# Nanobody mutations against MraZ

The target is MraZ, a transcriptional regulator from Bacillota; the sequence used may cover just one domain. The site in question combines the start of its chain, a strand and loop further along, and the helices and loops near its C-terminus.

Target sequence: MLIGEYQHIVDAKGRVFIPARFREELGLRFIVSKGLDNCLFVYSIKEWALLEEKIRSLPLSKARNLQRFFFAGAAEVEADKQGRVLIPQSLRDYASLTKEVTIIGASNRVEIWDKQKWEDMCEGITPQSIAEAMDELGF

Starting nanobody (VHH, 117 residues): EVQLVESGGGLVQPGGSLTLSCAASGFTPGGLIMAWYRQAPGKKRELVAFIRASGKTQYMDSVKGRFTISRDNAKNSVYLQMNSLRAEDTAVYYCAAVSLAAGFGNWGQGTLVTVSS

Co-folded model of the target and the binder:
């Protein structure tokens, strides 16, 4: 299961370090696509195939829009020996990845966010929201 | 595989201090929200404090200024420094690890803190 959040940077060549724990689950090669809320989604090849299958099961009108959103701009990438992946410029532009990024585990995928956008998304975290999440997980 | 173990609880007089420790094994807690909860006899479990991966902290109002949550990622540990303890702080204290995005949560076994003269 992909969990946790980590802070890194985009280097001058457009590369982002992927935490080793995430690379163990993603595999050697994996898919980067546009995500919701102007972040990037990162899938293992296996999880990407499951997403594709789920989209194909939808009515044609909905399936086409999702295919265009996720698949048309997606890139298969490979981490280098230092654990960094080159993110295509079009995807970096979509997610506004210029310097500081936050990389999170979201169960079956990784997400790459501009650090400030992620912090803005998280401003709503309260003691109650954490307590509710723990209750929903059966704790 | 994932385990959180609390320690440092005990009997202390009002106004005293204790440091609770939480050791993580089977995972690296540095990317998670780490929290302390407590449960007094006959009461619901309540959040005491949490610390995000970024280092940002929040506390329940009744412990602000008295309690400090911290983390040491090199030791995979989280701490709760409790000062100026009061009788109403008596509870079993639980360490928790949380990822809201992944729907992950885990508790420790708890450690008892008793504040009594």
């Amino acid at each position: 299961m992909l969990i946790g959040e980590y802070q890194h940077i985009v280097d001058a060549k457009g590369r982002v370090f992927i935490p080793a724990r995430f690379r163990e689950e993603l595999g050697l090669r994996f898919i980067v696509s546009k995500g919701l809320d102007n972040c990037l989604f990162v899938y293992s090849i296996k999880e990407w195939a499951l997403l594709e299958e789920k989209i194909r099961s939808l009515p044609l009108s909905k399936a086409r829009n999702l295919q265009r959103f996720f698949f048309a701009g997606a890139a298969e990438v490979e981490a280098d020996k230092q654990g960094r992946v080159l993110i295509p410029q079009s995807l970096r532009d979509y997610a506004s990845l210029t310097k500081e990024v936050t990389i999170i585990g979201a169960s079956n995928r990784v997400e790459i966010w501009d650090k400030q956008k992620w912090e803005d998304m998280c401003e709503g975290i309260t003691p109650q929201s954490i307590a509710e999440a723990m209750d929903e997980l059966g704790f | 595989e994932v385990q959180l173990v609390e320690s440092g609880g005990g009997l202390v007089q009002p106004g005293g201090s204790l440091t609770l420790s939480c050791a993580a094994s089977g995972f690296t807690p540095g990317g998670l929200i780490m929290a302390w909860y407590r449960q007094a006899p006959g009461k619901k479990r309540e959040l005491v404090a949490f610390i995000r991966a970024s280092g940002k902290t929040q506390y329940m109002d009744s412990v602000k200024g008295r309690f400090t949550i911290s983390r040491d990622n090199a030791k995979n540990s989280v701490y709760l420094q409790m000062n100026s303890l009061r009788a109403e702080d008596t509870a079993v204290y639980y360490c928790a690890a949380v990822s809201l995005a992944a729907g992950f949560g885990n508790w420790g076994q708890g450690t008892l803190v008793t504040v009594s003269s």

All structures and outcomes here come from computation, and none from experiment. Each round mutates the reference, meaning the best design so far, and is compared with it. Mutations are always in the binder, whose three variable loops are called CDR1, CDR2 and CDR3.

## Round 1: F27L and G31A

What happens when CDR1 trades a ring for leucine and gains a methyl group nearby?

Result: F27L with G31A is inferior by the score. Neither this variant nor the start can be placed reliably on the target, so contacts cannot explain the difference. The start remains the reference.

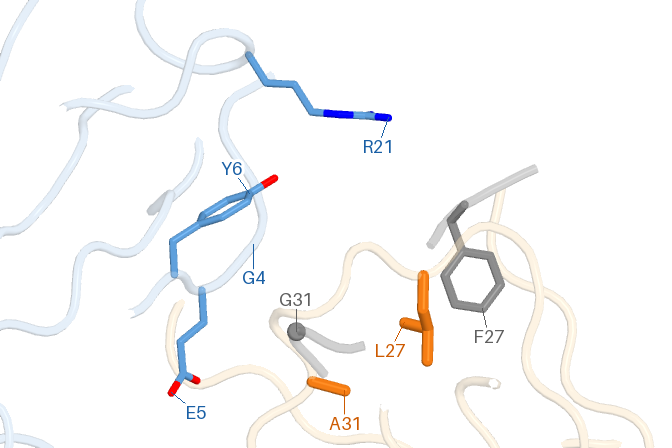
F27L and G31A near target G4, E5, Y6 and R21, with old side chains gray, new ones orange and target residues blue. Here and below, any dashes link polar atoms that lie close in one sampled model; the text follows the consensus of the predictions, so the two can differ.

## Round 2: V98I

Does one extra carbon in CDR3 matter?

Result: V98I brings a large predicted gain and becomes the reference. The nanobody now adopts a well-defined position, with its I98 against target M134. The longer branch probably reaches the methionine's nonpolar side chain more fully than valine can.

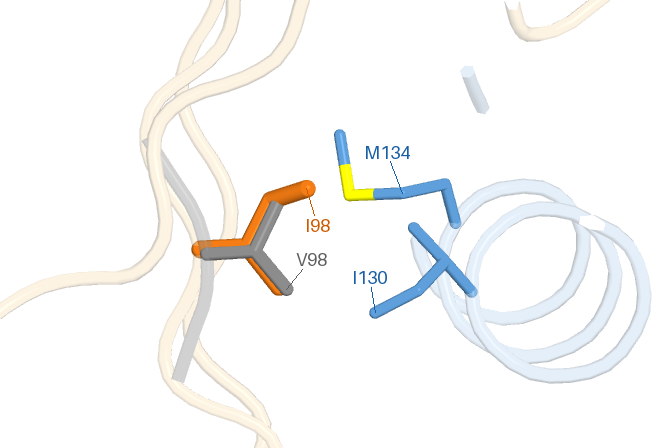
V98I beside target I130 and M134.

## Round 3: Q58L and I98L

How do leucines fare at these CDR2 and CDR3 positions?

Result: Q58L with I98L underperforms badly in silico. In the reference, binder Q58 hydrogen-bonds to the backbone of target I125, and binder I98 rests on target M134. The variant has no dependable placement. Leucine's different branching may fit poorly at position 98, but the two mutations are not separated.

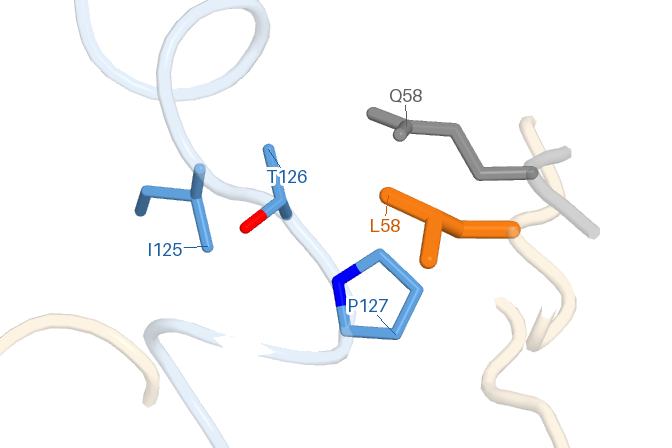
Q58L beside target I125, T126 and P127.

## Round 4: G105A

What does a methyl group do at this CDR3 glycine?

Result: G105A makes a poorer predicted binder. Glycine only grazes target M134 and L137, whereas alanine packs against M134. However, binder Y37, R45 and L100 lose their packing on target M134, F139 and I125, respectively. Even a small side chain may shift how this face of the nanobody sits.

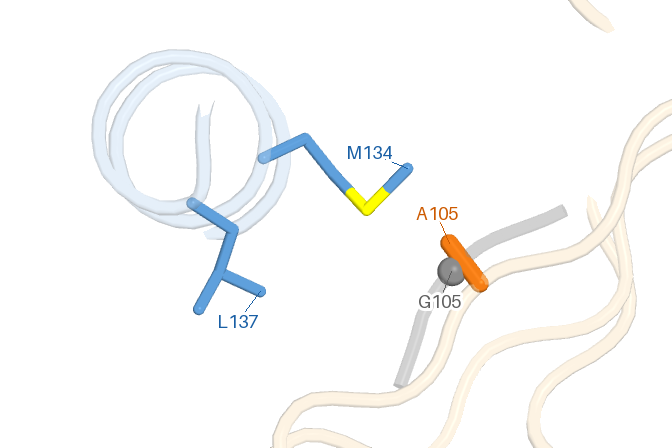
G105A beside target M134 and L137.

## Round 5: G31Q and S54T

What comes of a glutamine in CDR1 together with a threonine in CDR2?

Result: G31Q with S54T outperforms the reference in silico, and both are carried forward. Binder position 31 keeps its backbone-to-backbone hydrogen bond with target E5, while the new side chain lies against target Y6 and hydrogen-bonds to it. Binder position 54 only brushes target E119, before and after. The contacts suggest that glutamine contributes more, though neither mutation is tested alone.

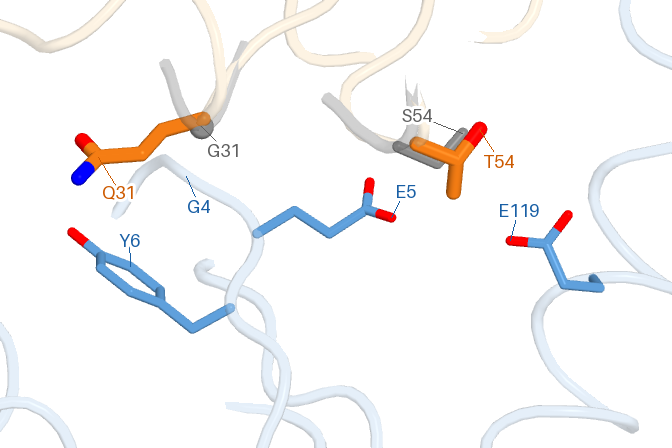
G31Q and S54T with target G4, E5, Y6 and E119.

## Round 6: Q58G

What follows from removing this CDR2 side chain?

Result: Q58G is far superior by the score and becomes the reference. Glutamine hydrogen-bonds to the backbone of target I125 and leans on P127; glycine hardly reaches P127. Elsewhere, binder R52 gains a salt bridge with target E5. Binder Q31 loses its hydrogen bond to target Y6, and binder I33 and Y37 stop packing on target I130 and M134, respectively.

Glycine may let CDR2 settle into a position where the new charge pair outweighs those losses.

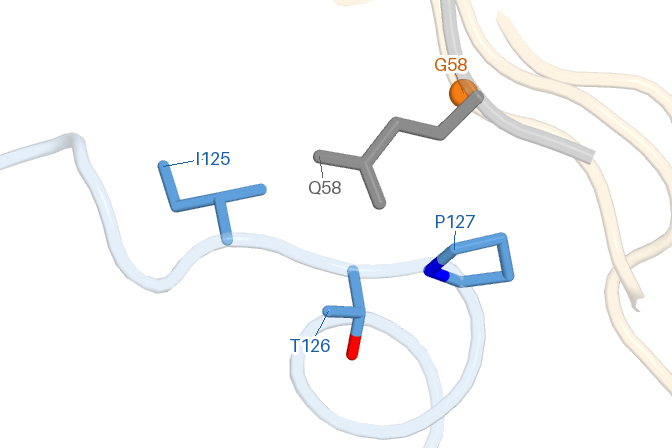
Q58G beside target I125, T126 and P127.

## Round 7: A101V

How does a branched side chain compare with this CDR3 alanine?

Result: A101V causes a large predicted loss. Alanine sits against target A106, and valine also reaches target I104 and W118. Meanwhile, the salt bridge from binder R52 to target E5 disappears, as does the packing of binder A102 on target I3. The extra bulk plausibly wedges neighbouring contacts apart.

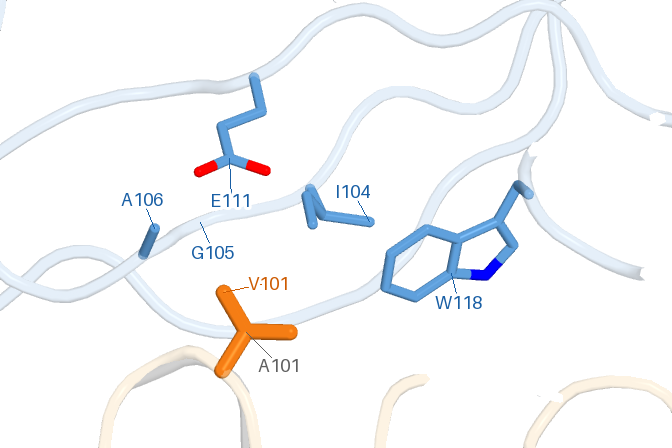
A101V among target I104, G105, A106, E111 and W118.

## Round 8: R52L

What if a nonpolar residue replaces the CDR2 arginine?

Result: R52L underperforms in silico. Arginine forms salt bridges with target E5 and E119 and packs against C122. Leucine keeps C122 and adds target I125, but cannot pair with either acid. New hydrogen bonds link the backbone of binder G26 to target R21, and binder K56 to the backbones of target E123 and I125. These apparently fall short of replacing the charge pairs.

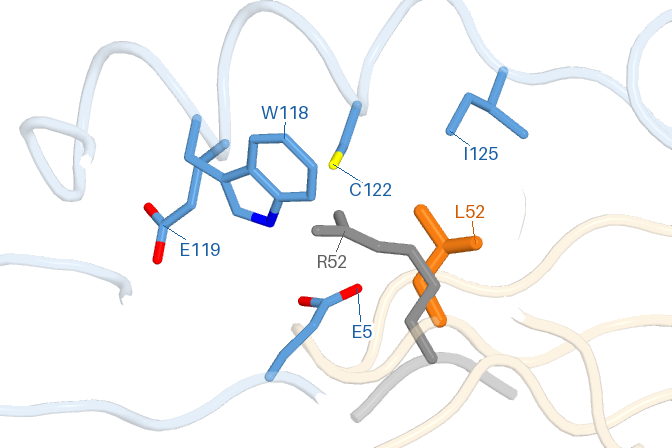
R52L among target E5, W118, E119, C122 and I125.

## Round 9: T28N and F50Y

What do an amide in CDR1 and a ring hydroxyl in CDR2 change?

Result: T28N with F50Y is a much poorer predicted binder. Binder T28 skims target R21, while asparagine finds no lasting partner. Like phenylalanine, binder Y50 covers target I125, T126, P127 and I130, and it adds a hydrogen bond to the I125 backbone. These contacts do not explain the drop, and neither mutation can be singled out.

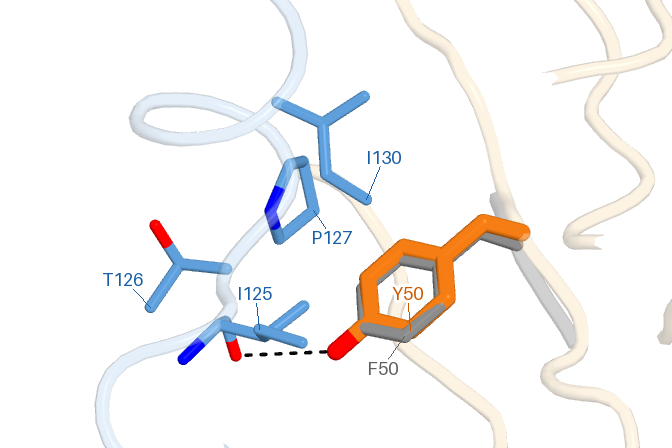
F50Y against target I125, T126, P127 and I130.

## Round 10: G105N

How does a small polar side chain behave at this CDR3 position?

Result: By the score, G105N is far inferior. Glycine now lies just within reach of target M134 and F139, and asparagine presses on both. Binder Q31 also regains its hydrogen bond to target Y6. One likely cost is that the amide takes up space beside nonpolar residues that offer it little hydrogen bonding.

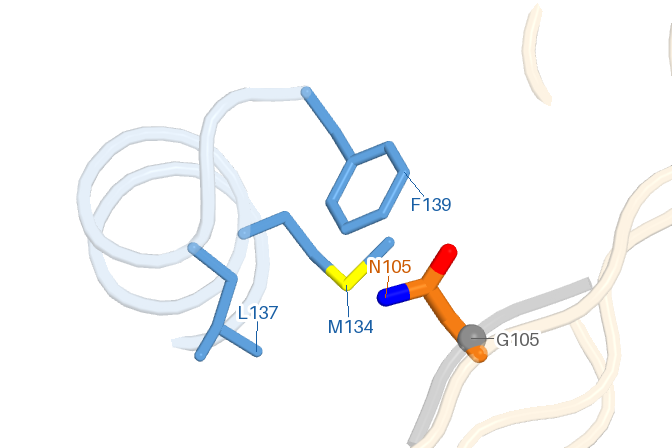
G105N beside target M134, L137 and F139.

## Round 11: A53R

What does a second arginine do next to binder R52 in CDR2?

Result: A large predicted loss follows A53R. Alanine fits against target E5, but with arginine the model finds no reliable arrangement of the complex. Although a positive charge near glutamate looks attractive, the long side chain may simply lack room.

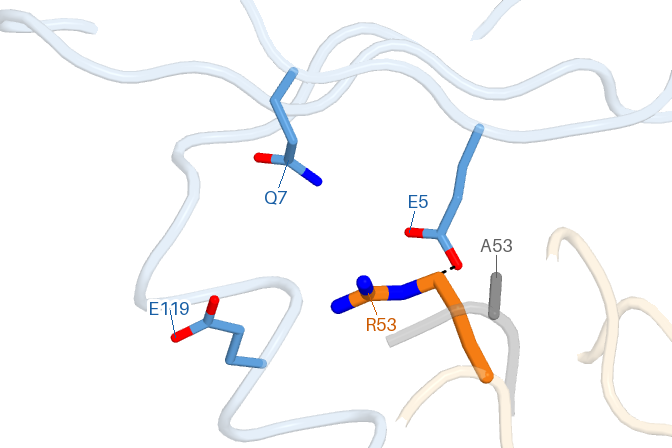
A53R near target E5, Q7 and E119.

## Round 12: A53R and Y59N

Does that arginine behave differently alongside a smaller residue further along CDR2?

Result: A53R with Y59N greatly underperforms the reference in silico. Binder A53 contacts target E5 in the reference, and binder Y59 only grazes target P127. The variant again has no clear placement, consistent with crowding at position 53 that Y59N does not relieve.

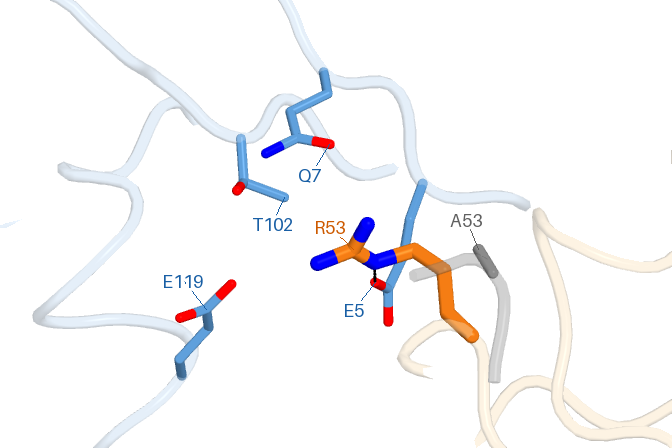
A53R near target E5, Q7, T102 and E119.

## Round 13: G105E

What is the effect of a negative charge in place of the CDR3 glycine?

Result: G105E yields a far poorer predicted binder. Glutamate packs against target M134 and F139, which glycine scarcely meets. Binder R52 loses its salt bridge to target E5, and binder L100 its packing on target I130. Added volume probably displaces the binder, and a charge is ill suited to this nonpolar patch.

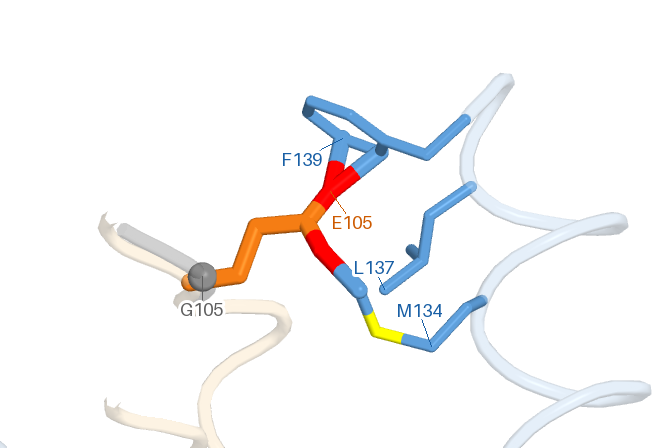
G105E beside target M134, L137 and F139.

## Round 14: G58Y and F104L

What happens when CDR2 gains a ring and CDR3 gives one up?

Result: G58Y with F104L is far inferior by the score. Tyrosine turns a glancing contact with target P127 into packing. Binder F104 covers target M1 and I3, whereas leucine keeps only M1. Binder I33 gains packing on target I130, and binder Y37 and R45 on target F139.

In exchange, binder R52 loses its salt bridge to target E5, and binder A102 its packing on target I3. The pair seems to tip the nanobody away from the target's N-terminus, though each mutation's share is unknown.

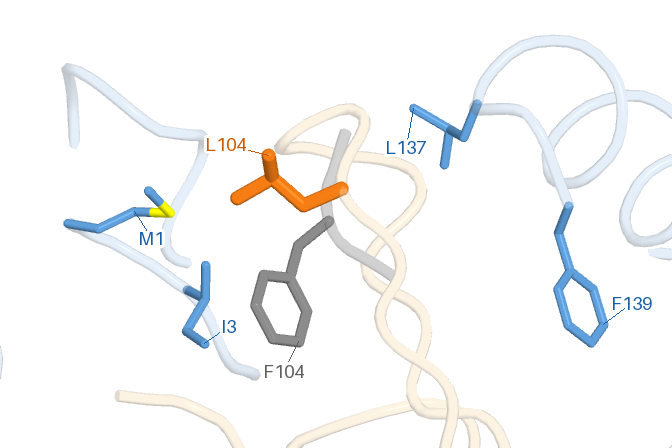
F104L near target M1, I3, L137 and F139.

## Round 15: F50Y and L100M

How does the CDR2 tyrosine fare with a methionine in CDR3?

Result: Together, F50Y and L100M produce a large predicted loss. Either ring at binder position 50 covers target I125, T126, P127 and I130. Binder L100 lies against target I130 and M134, but methionine meets A133 instead, while binder Y37 picks up target M134. Losing the leucine's fit may matter, yet F50Y also appears in round 9 and could contribute to both losses.

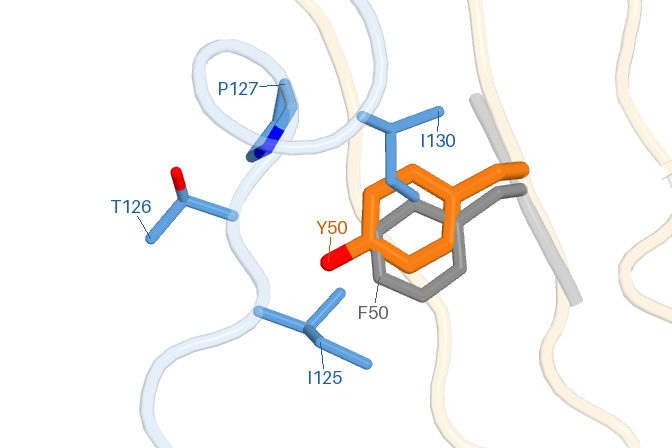
F50Y with target I125, T126, P127 and I130.

## Round 16: Q31Y

How does an aromatic ring compare with the CDR1 glutamine?

Result: Q31Y underperforms by a wide margin in silico. Glutamine packs against target Y6 while its backbone hydrogen-bonds to that of target E5. Tyrosine keeps neither interaction and merely brushes target G4 and E5. Binder L100 also loses its packing on target I130. The rigid ring probably prevents the two backbones from pairing.

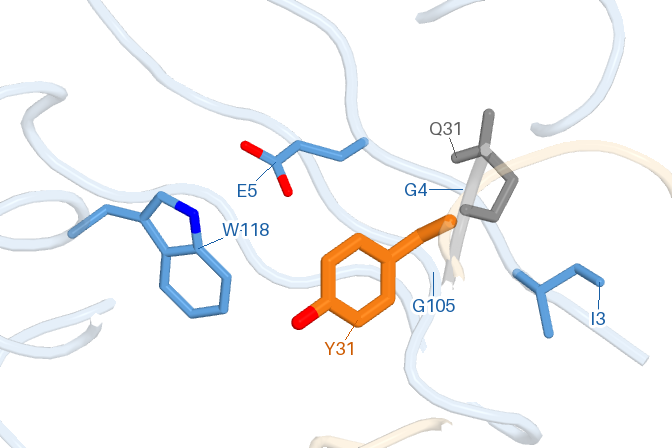
Q31Y, with the old binder laid onto the new pose, near target I3, G4, E5, G105 and W118.

## Round 17: G105W

What does a large, mostly nonpolar side chain do in place of the CDR3 glycine?

Result: G105W is a much poorer predicted binder. Where glycine makes only faint contact, tryptophan spreads over target I130, A133, M134, L137 and F139. Binder I98 loses its packing on target M134, and binder L100 shifts from target I130 to I125. The ring seems to compete with its own neighbours for the same surface.

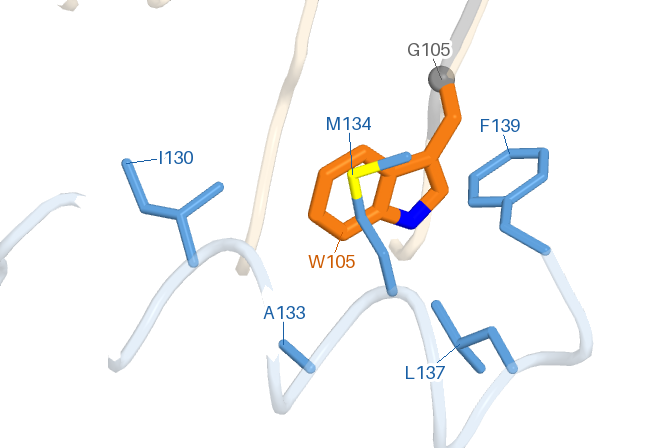
G105W against target I130, A133, M134, L137 and F139.

## The final design: G31Q, S54T, Q58G and V98I

The best design overall is the reference from round 6. It is far superior to the start by the score, and its interface is predicted with confidence.

Final sequence: EVQLVESGGGLVQPGGSLTLSCAASGFTPGQLIMAWYRQAPGKKRELVAFIRATGKTGYMDSVKGRFTISRDNAKNSVYLQMNSLRAEDTAVYYCAAISLAAGFGNWGQGTLVTVSS

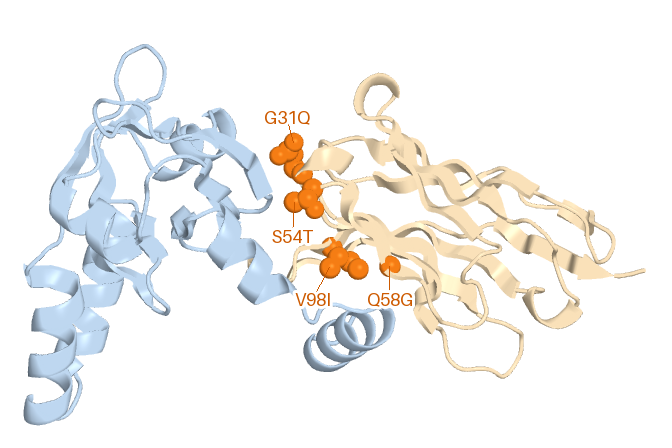
The whole final complex, with the target pale blue, the binder pale orange and the side chains that differ from the start as orange spheres.

## What this target wants from a binder

On the target's C-terminal surface, the predictions favor well-fitted nonpolar side chains. Binder I98 meets target M134, and binder L100 spans target I130 and M134. Binder L47 and F50 cover the region around target P127 and I130, while binder W107 rests on target F139. Of these, only I98 is supported by a mutation made alone.

Near the target's N-terminus, they favor mixed chemistry. A positive R52 on the binder bridges target E5 and E119, and binder Q31 pairs with the backbone of target E5 while lying against Y6. Binder L32, S99, A102 and F104 gather around target I3.

The predictions also favor keeping several binder positions small: alanine at 53 and 101, and glycine at 58 and 105. Every replacement tried at 105, whether small, polar, charged or aromatic, is a predicted loss, which suggests a need for glycine's size or backbone freedom. The changes to avoid are bulk at these positions, tyrosine at 31 and loss of the charge at 52. In these models, extra packing by one side chain often comes at the expense of contacts elsewhere.